# Fitting a nanobody to quercetin 2,3-dioxygenase

A glutamate on a helix of bacterial quercetin 2,3-dioxygenase sits where two loops of a nanobody, CDR1 and CDR3, meet. Nearby lie a hydrophobic patch and a loop bearing a tryptophan and a second glutamate. All structures and outcomes here are computed, and none has been confirmed by experiment.

Target sequence: MSKRYAKLGPGEGPNYDWENDHTFVKVSGQDTDGAYTLMEDNLKASFALGLHRHDTHAETFYFLEGAVDFYVDGDWHRCTPGTTMHVPPGVPHACRVADGAPARMLMIFQPSGFDGFLAELAKMTEADFADEAKMAELNARYDIVPMGPVPAHPEDRV

Starting nanobody: QVQLVESGGGLVQAGGSLRLSCAASGRSFSSSSMGWFRQAPGKEREFVAVVNGSGSSTDYAHSVKGRFTISRDNAKNTVYLQMNSLKPEDTAVYYCAVGYFFGGLVKISYWGQGTQVTVSS

Numbering is sequential along each chain, without an antibody scheme. Every edit is in the nanobody, and each mutant is built on and compared with the current lead, the best design so far.

## CDR3 beside the Glu126 helix

Tyr100 in CDR3 rests against the target's Leu121, Phe129 and Met135. What does Y100I do? The mutant is expected to be a stronger binder and becomes the current lead. Ile100 keeps Phe129 and turns toward Met124, Thr125 and Glu126, while the nanobody's Phe102 trades Ile144 and Pro146 for Phe117 and Leu121. The smaller, branched side chain probably lets the loop settle differently.

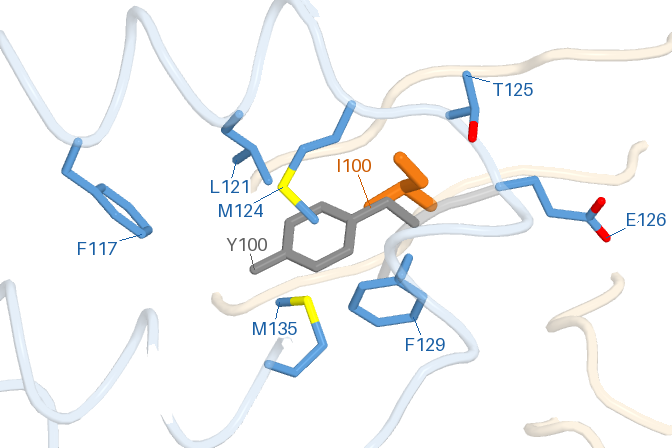
Y100I near Leu121, Met124, Glu126 and Phe129, with the old side chain gray, the new one orange and target residues blue. Throughout, dashed lines are the polar contacts of just the one model drawn; the text counts only contacts that most of the models share.

What about V98T, at a CDR3 valine that only grazes the target's Glu126? A weaker binder is expected. Thr98 grazes the same residue, but the nanobody's Ile100 and Lys107 lose hold of Met124. A polar hydroxyl may unsettle the base of the loop.

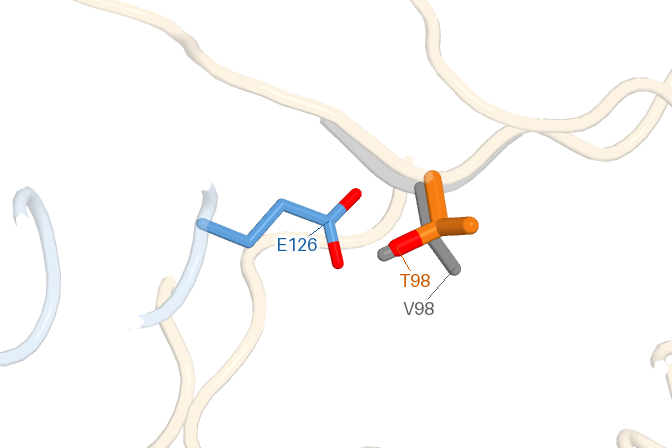
V98T beside the target's Glu126.

Ser109, at the other end of CDR3, also brushes Glu126. How does S109K fare? This mutant is expected to be a much weaker binder, and no reliable pose emerges. Despite the complementary charge, lysine may be too long for the space.

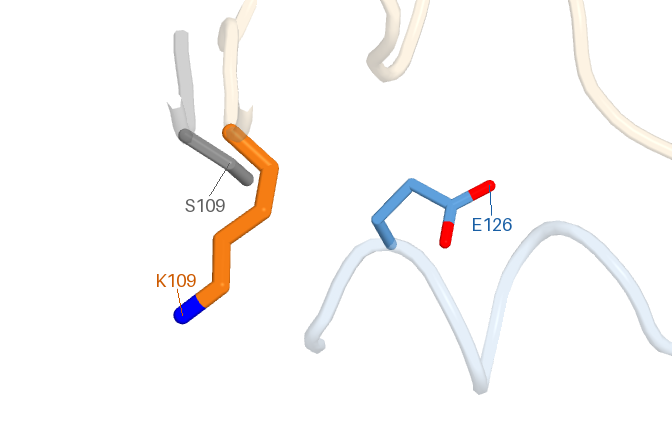
S109K beside the target's Glu126.

## CDR3 along the Trp18 loop

Leu105 lies against the target's Trp18 and Leu121. Val106 contacts Glu19 and Asn20, forming a backbone-to-backbone hydrogen bond with Glu19. What follows from L105W with V106M? The expectation is a far weaker binder, with no dependable placement. Crowding is plausible, though either edit could be responsible.

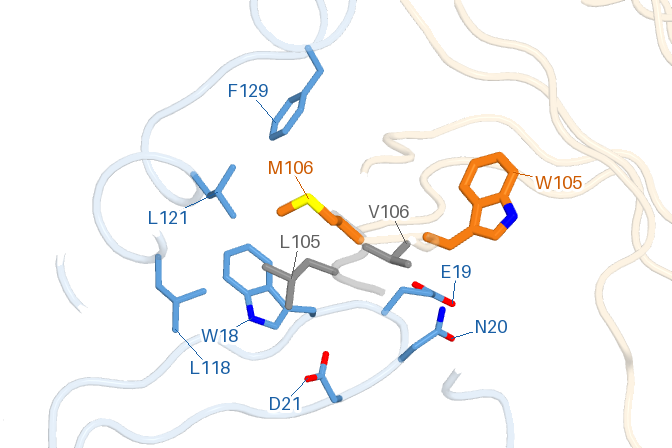
L105W and V106M near the target's Trp18, Glu19, Asn20 and Leu121.

Lys107 leans on the target's Trp18 and hydrogen-bonds to the backbone of Ala122 and Met124. Where does K107S lead? It is expected to give a much weaker binder. The nanobody docks differently, leaving Ser107 faintly touching Leu49 and Gly50. Lysine's amine suits the exposed carbonyls at a helix end, and serine presumably cannot reach them.

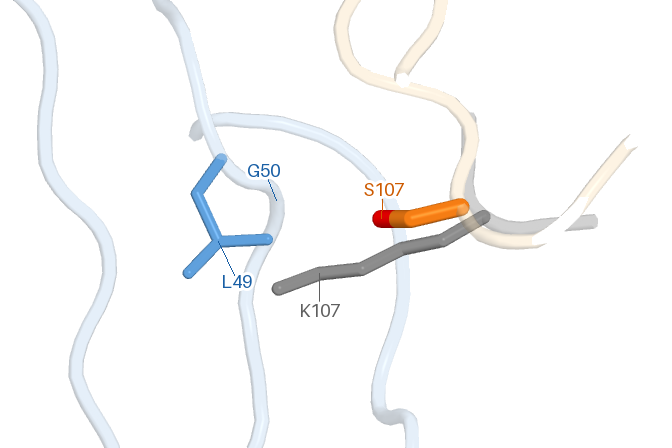
K107S near the target's Leu49 and Gly50, with the old binder laid onto the new pose.

Gly103 skims the target's Leu49, and Leu105 still meets Trp18 and Leu121. What happens with G103T and L105I? Together they are expected to make a stronger binder, and both enter the current lead. Thr103 lightly touches Leu49, Phe117 and Ile144, while Ile105 keeps leucine's partners. These branched residues may steady the loop, but their effects cannot be separated.

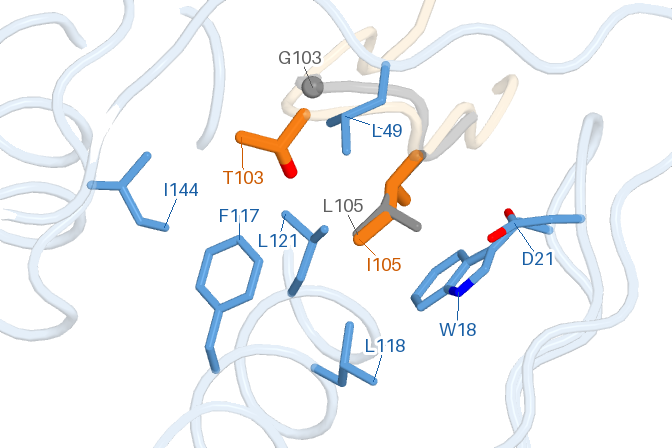
G103T and L105I among the target's Trp18, Leu49, Phe117, Leu121 and Ile144.

## CDR3 over the hydrophobic patch

Ile100 covers the target's Met124, Thr125, Glu126 and Phe129. How does the reversal I100Y behave in this altered loop? It is expected to be a weaker binder. Tyrosine returns to Leu121, Phe129 and Met135, and the nanobody's Phe102 loses Phe117, Phe129 and Met135. The two rings seem to compete for one surface.

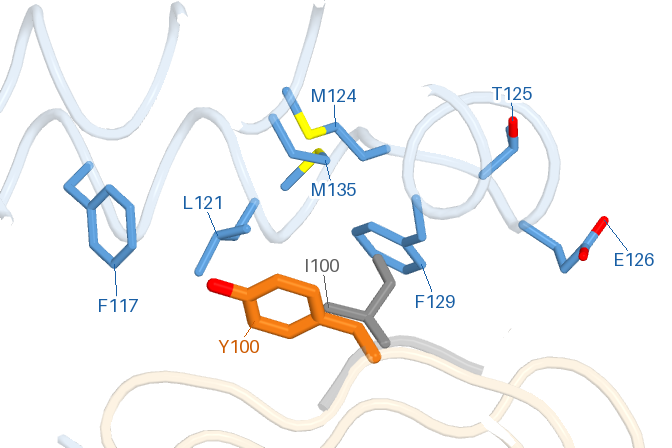
I100Y among the target's Leu121, Met124, Phe129 and Met135.

What if I100L, at that same contact, is paired with G104D, where glycine skims the target's Asn20, Asp21, Phe47, Ala48 and Leu49? A much weaker binder is expected, and the pose is unresolved. Aspartate could be cramped or repelled by Asp21, though leucine may share the blame.

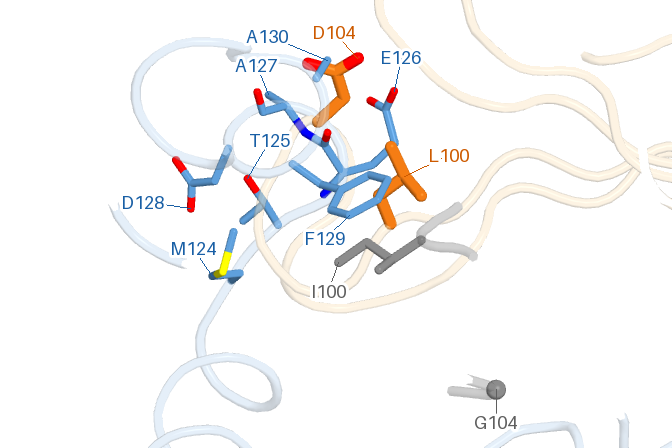
I100L and G104D laid onto the earlier pose, with the target's Met124 through Ala130 drawn.

Phe102 contacts the target's Phe117, Phe129, Met135, Asn139 and Ile144, while Lys107 bridges Trp18 and the helix end. What comes of F102Y with K107F? The mutant is expected to be a far weaker binder and finds no convincing pose. Phenylalanine cannot supply lysine's side-chain hydrogen bonds, a likely cost, while tyrosine's part is unknown.

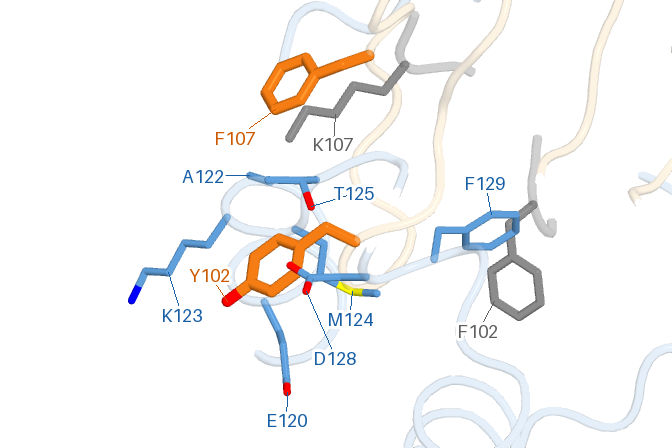
F102Y and K107F laid onto the earlier pose, near the target's Ala122, Met124 and Phe129.

Ile100 and Ser109 both border the target's Glu126. How do I100F and S109L fare together? Here a weaker binder is expected. Both new side chains press on Glu126, and Phe100 keeps Phe129, but the nanobody's Ser32 loses its hydrogen bond to Glu126. Added hydrophobic bulk may displace the carboxylate from its polar partner.

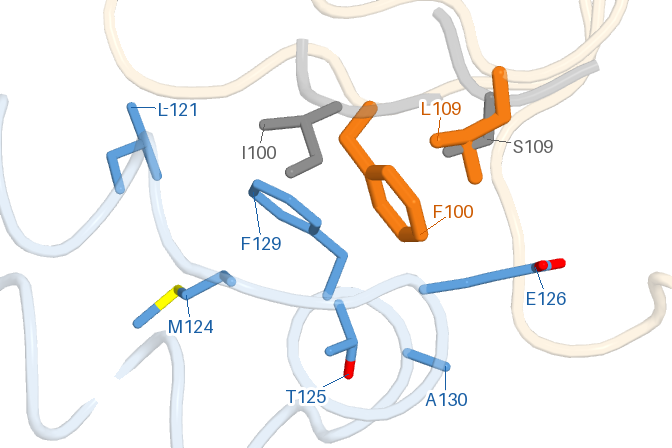
I100F and S109L near the target's Glu126 and Phe129.

Gly104 lies close to the target's Asn20 and Asp21, and Lys107 holds Trp18, Ala122 and Met124. What is the effect of G104T with K107W? They are expected to yield a much weaker binder, without a trustworthy pose. Losing the amine could matter, as could losing glycine's flexibility.

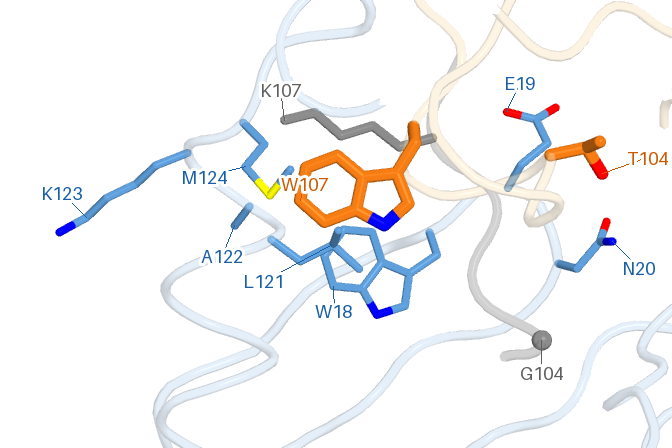
G104T and K107W laid onto the earlier pose, near the target's Trp18, Asn20, Ala122 and Met124.

## CDR1 around Glu126

In CDR1, Ser31 brushes the target's Ala130 and Ser32 hydrogen-bonds to Glu126. What do S31R and S32A bring? The mutant is expected to be a comparable binder, so the current lead stays. Arg31 bonds to the backbone of Ala130, Ala32 rests on Glu126, and the nanobody's Ser109 now bonds to that glutamate. The new bonds may offset the lost one.

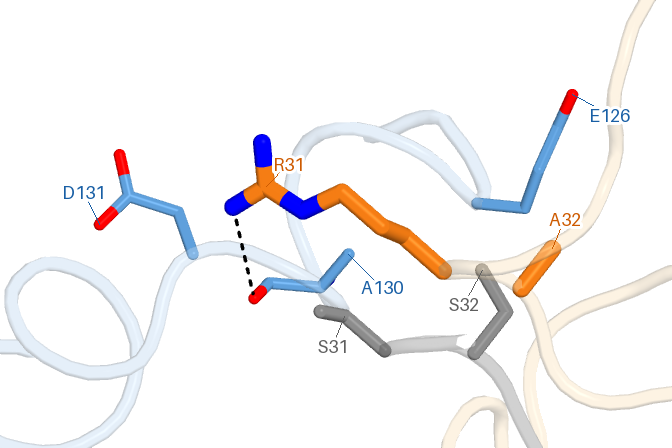
S31R and S32A near the target's Glu126, Ala130 and Asp131.

Besides Ser32, Gly99 of CDR3 lightly touches the target's Glu126. What about S32T with G99I? A far weaker binder is expected, with no credible pose. Both edits add bulk around the glutamate, where room is probably scarce.

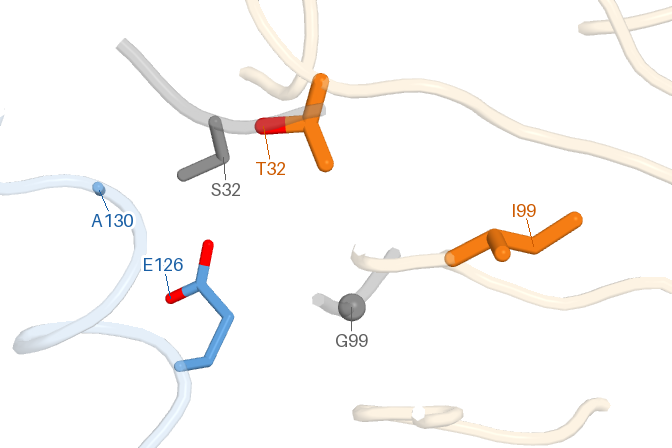
S32T and G99I near the target's Glu126 and Ala130.

## The CDR3 tip and its flanks

Gly104 skims the target's loops, and Val106 pairs with the backbone of Glu19. What do G104V and V106N do? The result is expected to be a weaker binder. In a different pose, Val104 meets His52, Phe114, Phe117 and Ile144, and Asn106 bonds to the backbone of Ala48. These contacts apparently do not repay the lost Glu19 pairing.

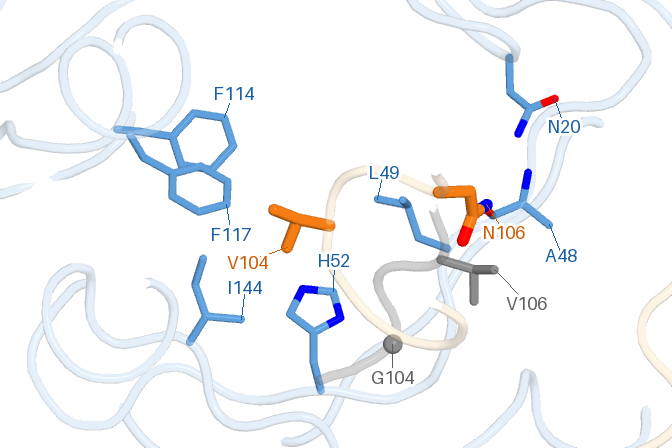
G104V and V106N near the target's Ala48, His52, Phe114 and Phe117, with the old binder laid onto the new pose.

Phe102 spreads across the target's hydrophobic patch, and Ile108 rests on Glu19. How do F102W and I108A turn out? This mutant is expected to be a stronger binder and becomes the current lead. Trp102 has no persistent target contact and Ala108 only grazes Glu19, so their contacts do not explain the gain. The nanobody's Phe101 lies on Leu121, Phe129 and Met135, which may reflect a rearranged loop.

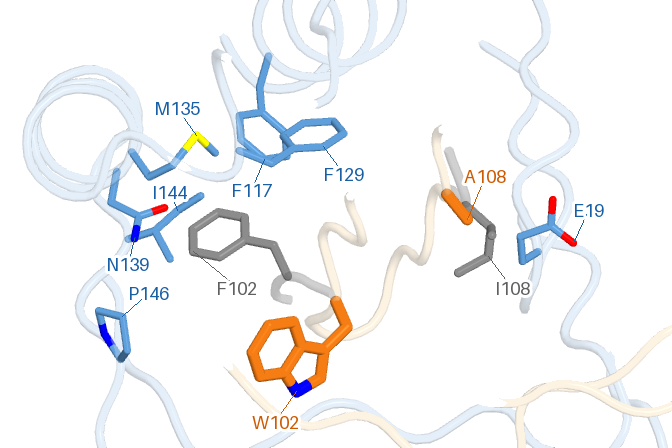
F102W and I108A with the target's Glu19, Phe117, Phe129 and Met135.

Ile100 now only brushes the target's Phe129, and Gly104 still skims Asn20 and its neighbors. What follows from I100Y with G104P? The expectation is a much weaker binder. The pose changes: Tyr100 contacts Met135 and hydrogen-bonds to Asn139 and, backbone to backbone, Phe129, while Pro104 meets Phe117 and Ile144. Either the aromatic ring or proline's rigidity could redirect the loop.

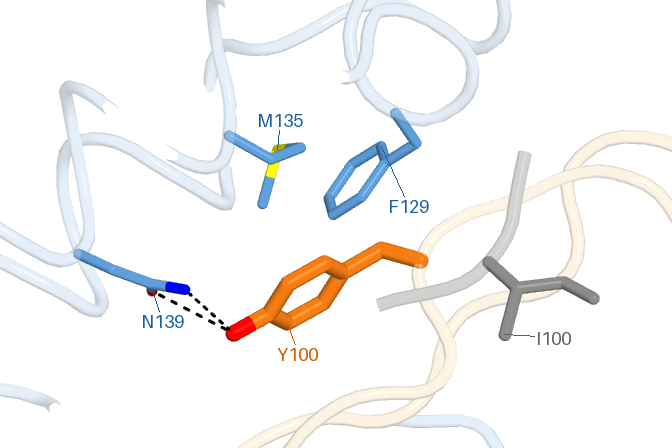
I100Y near the target's Phe129, Met135 and Asn139, with the old binder laid onto the new pose.

## CDR2 together with CDR3

Gly53 in CDR2 has no lasting target contact, and Ile100 just reaches Phe129. What does G53S with I100Y give? It is expected to be a far weaker binder. Ser53 bonds to the target's Glu132, and Tyr100 engages Phe129, Met135 and Asn139. As the pose shifts, CDR1 gains bonds to Glu132 but loses the links from Arg27 and Ser32 to Glu126, and Lys107 leaves Trp18. The abandoned contacts seem to matter more.

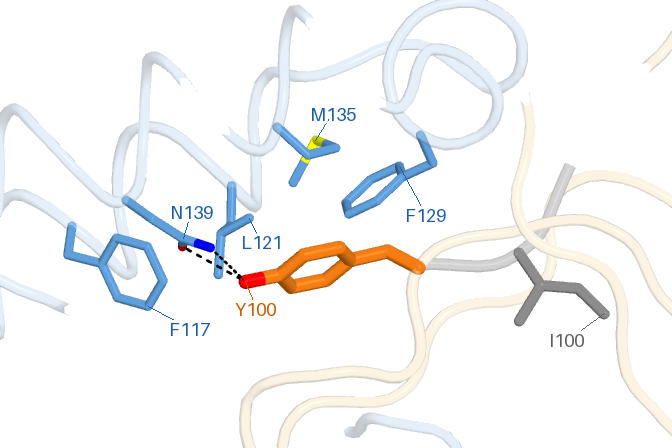
I100Y near the target's Phe129, Met135 and Asn139.

Ser56 in CDR2 likewise stands clear of the target. What happens when S56D accompanies I100Y at the light Phe129 contact? A much weaker binder is expected. Asp56 makes no steady contact, Tyr100 takes the same partners as before, and CDR1 again slides from Glu126 to Glu132. Lys107 loses its bond to Ala122. The repeated shift suggests that the shared tyrosine is the cause.

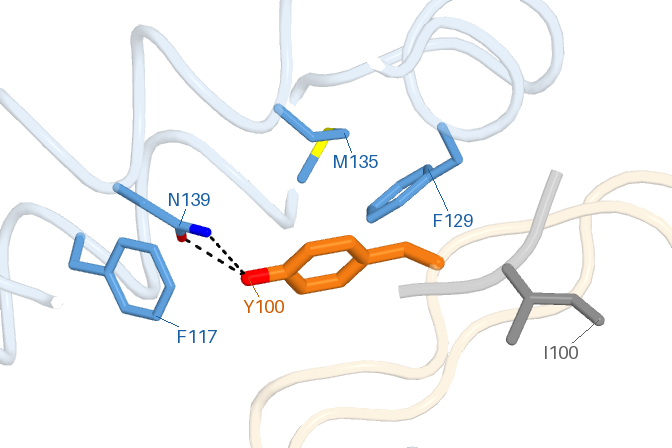
I100Y near the target's Phe129, Met135 and Asn139, with the old binder laid onto the new pose.

## The whole interface

The best design carries Y100I, F102W, G103T, L105I and I108A. It is expected to be a much stronger binder than the starting nanobody, with moderate confidence in its predicted interface.

Final nanobody: QVQLVESGGGLVQAGGSLRLSCAASGRSFSSSSMGWFRQAPGKEREFVAVVNGSGSSTDYAHSVKGRFTISRDNAKNTVYLQMNSLKPEDTAVYYCAVGIFWTGIVKASYWGQGTQVTVSS

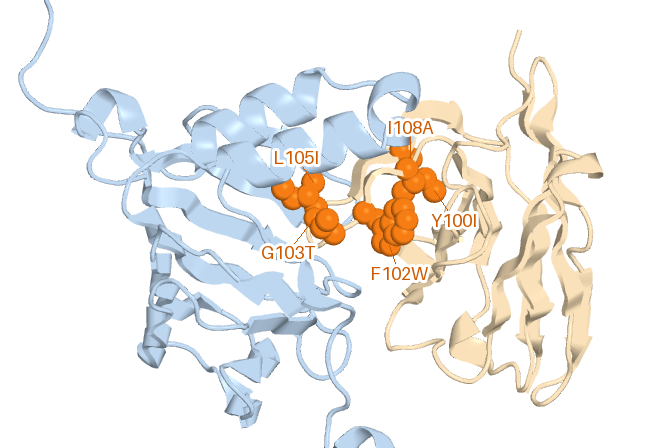
The final complex, with the target pale blue, the binder pale orange and side chains that differ from the start as orange spheres.

The predictions favor a binder that holds both of the target's anchoring glutamates. Glu126 takes a salt bridge from Arg27, with small residues around it at nanobody positions 32, 99 and 109. Glu19 takes a salt bridge from framework Arg45 and a backbone bond from Val106. Between them, Lys107 supplies a long chain for Trp18 and an amine for the backbone of Leu121, Ala122 and Met124.

For the hydrophobic surface, they favor isoleucine at nanobody positions 100 and 105, valine at 98, and Phe101's ring on the target's Leu121, Phe129 and Met135. Glycine is the safest choice at 104, although it was only replaced alongside other edits. The predictions argue against an aromatic residue at 100, bulk around Glu126, replacing Lys107, and new contacts gained by giving up either glutamate.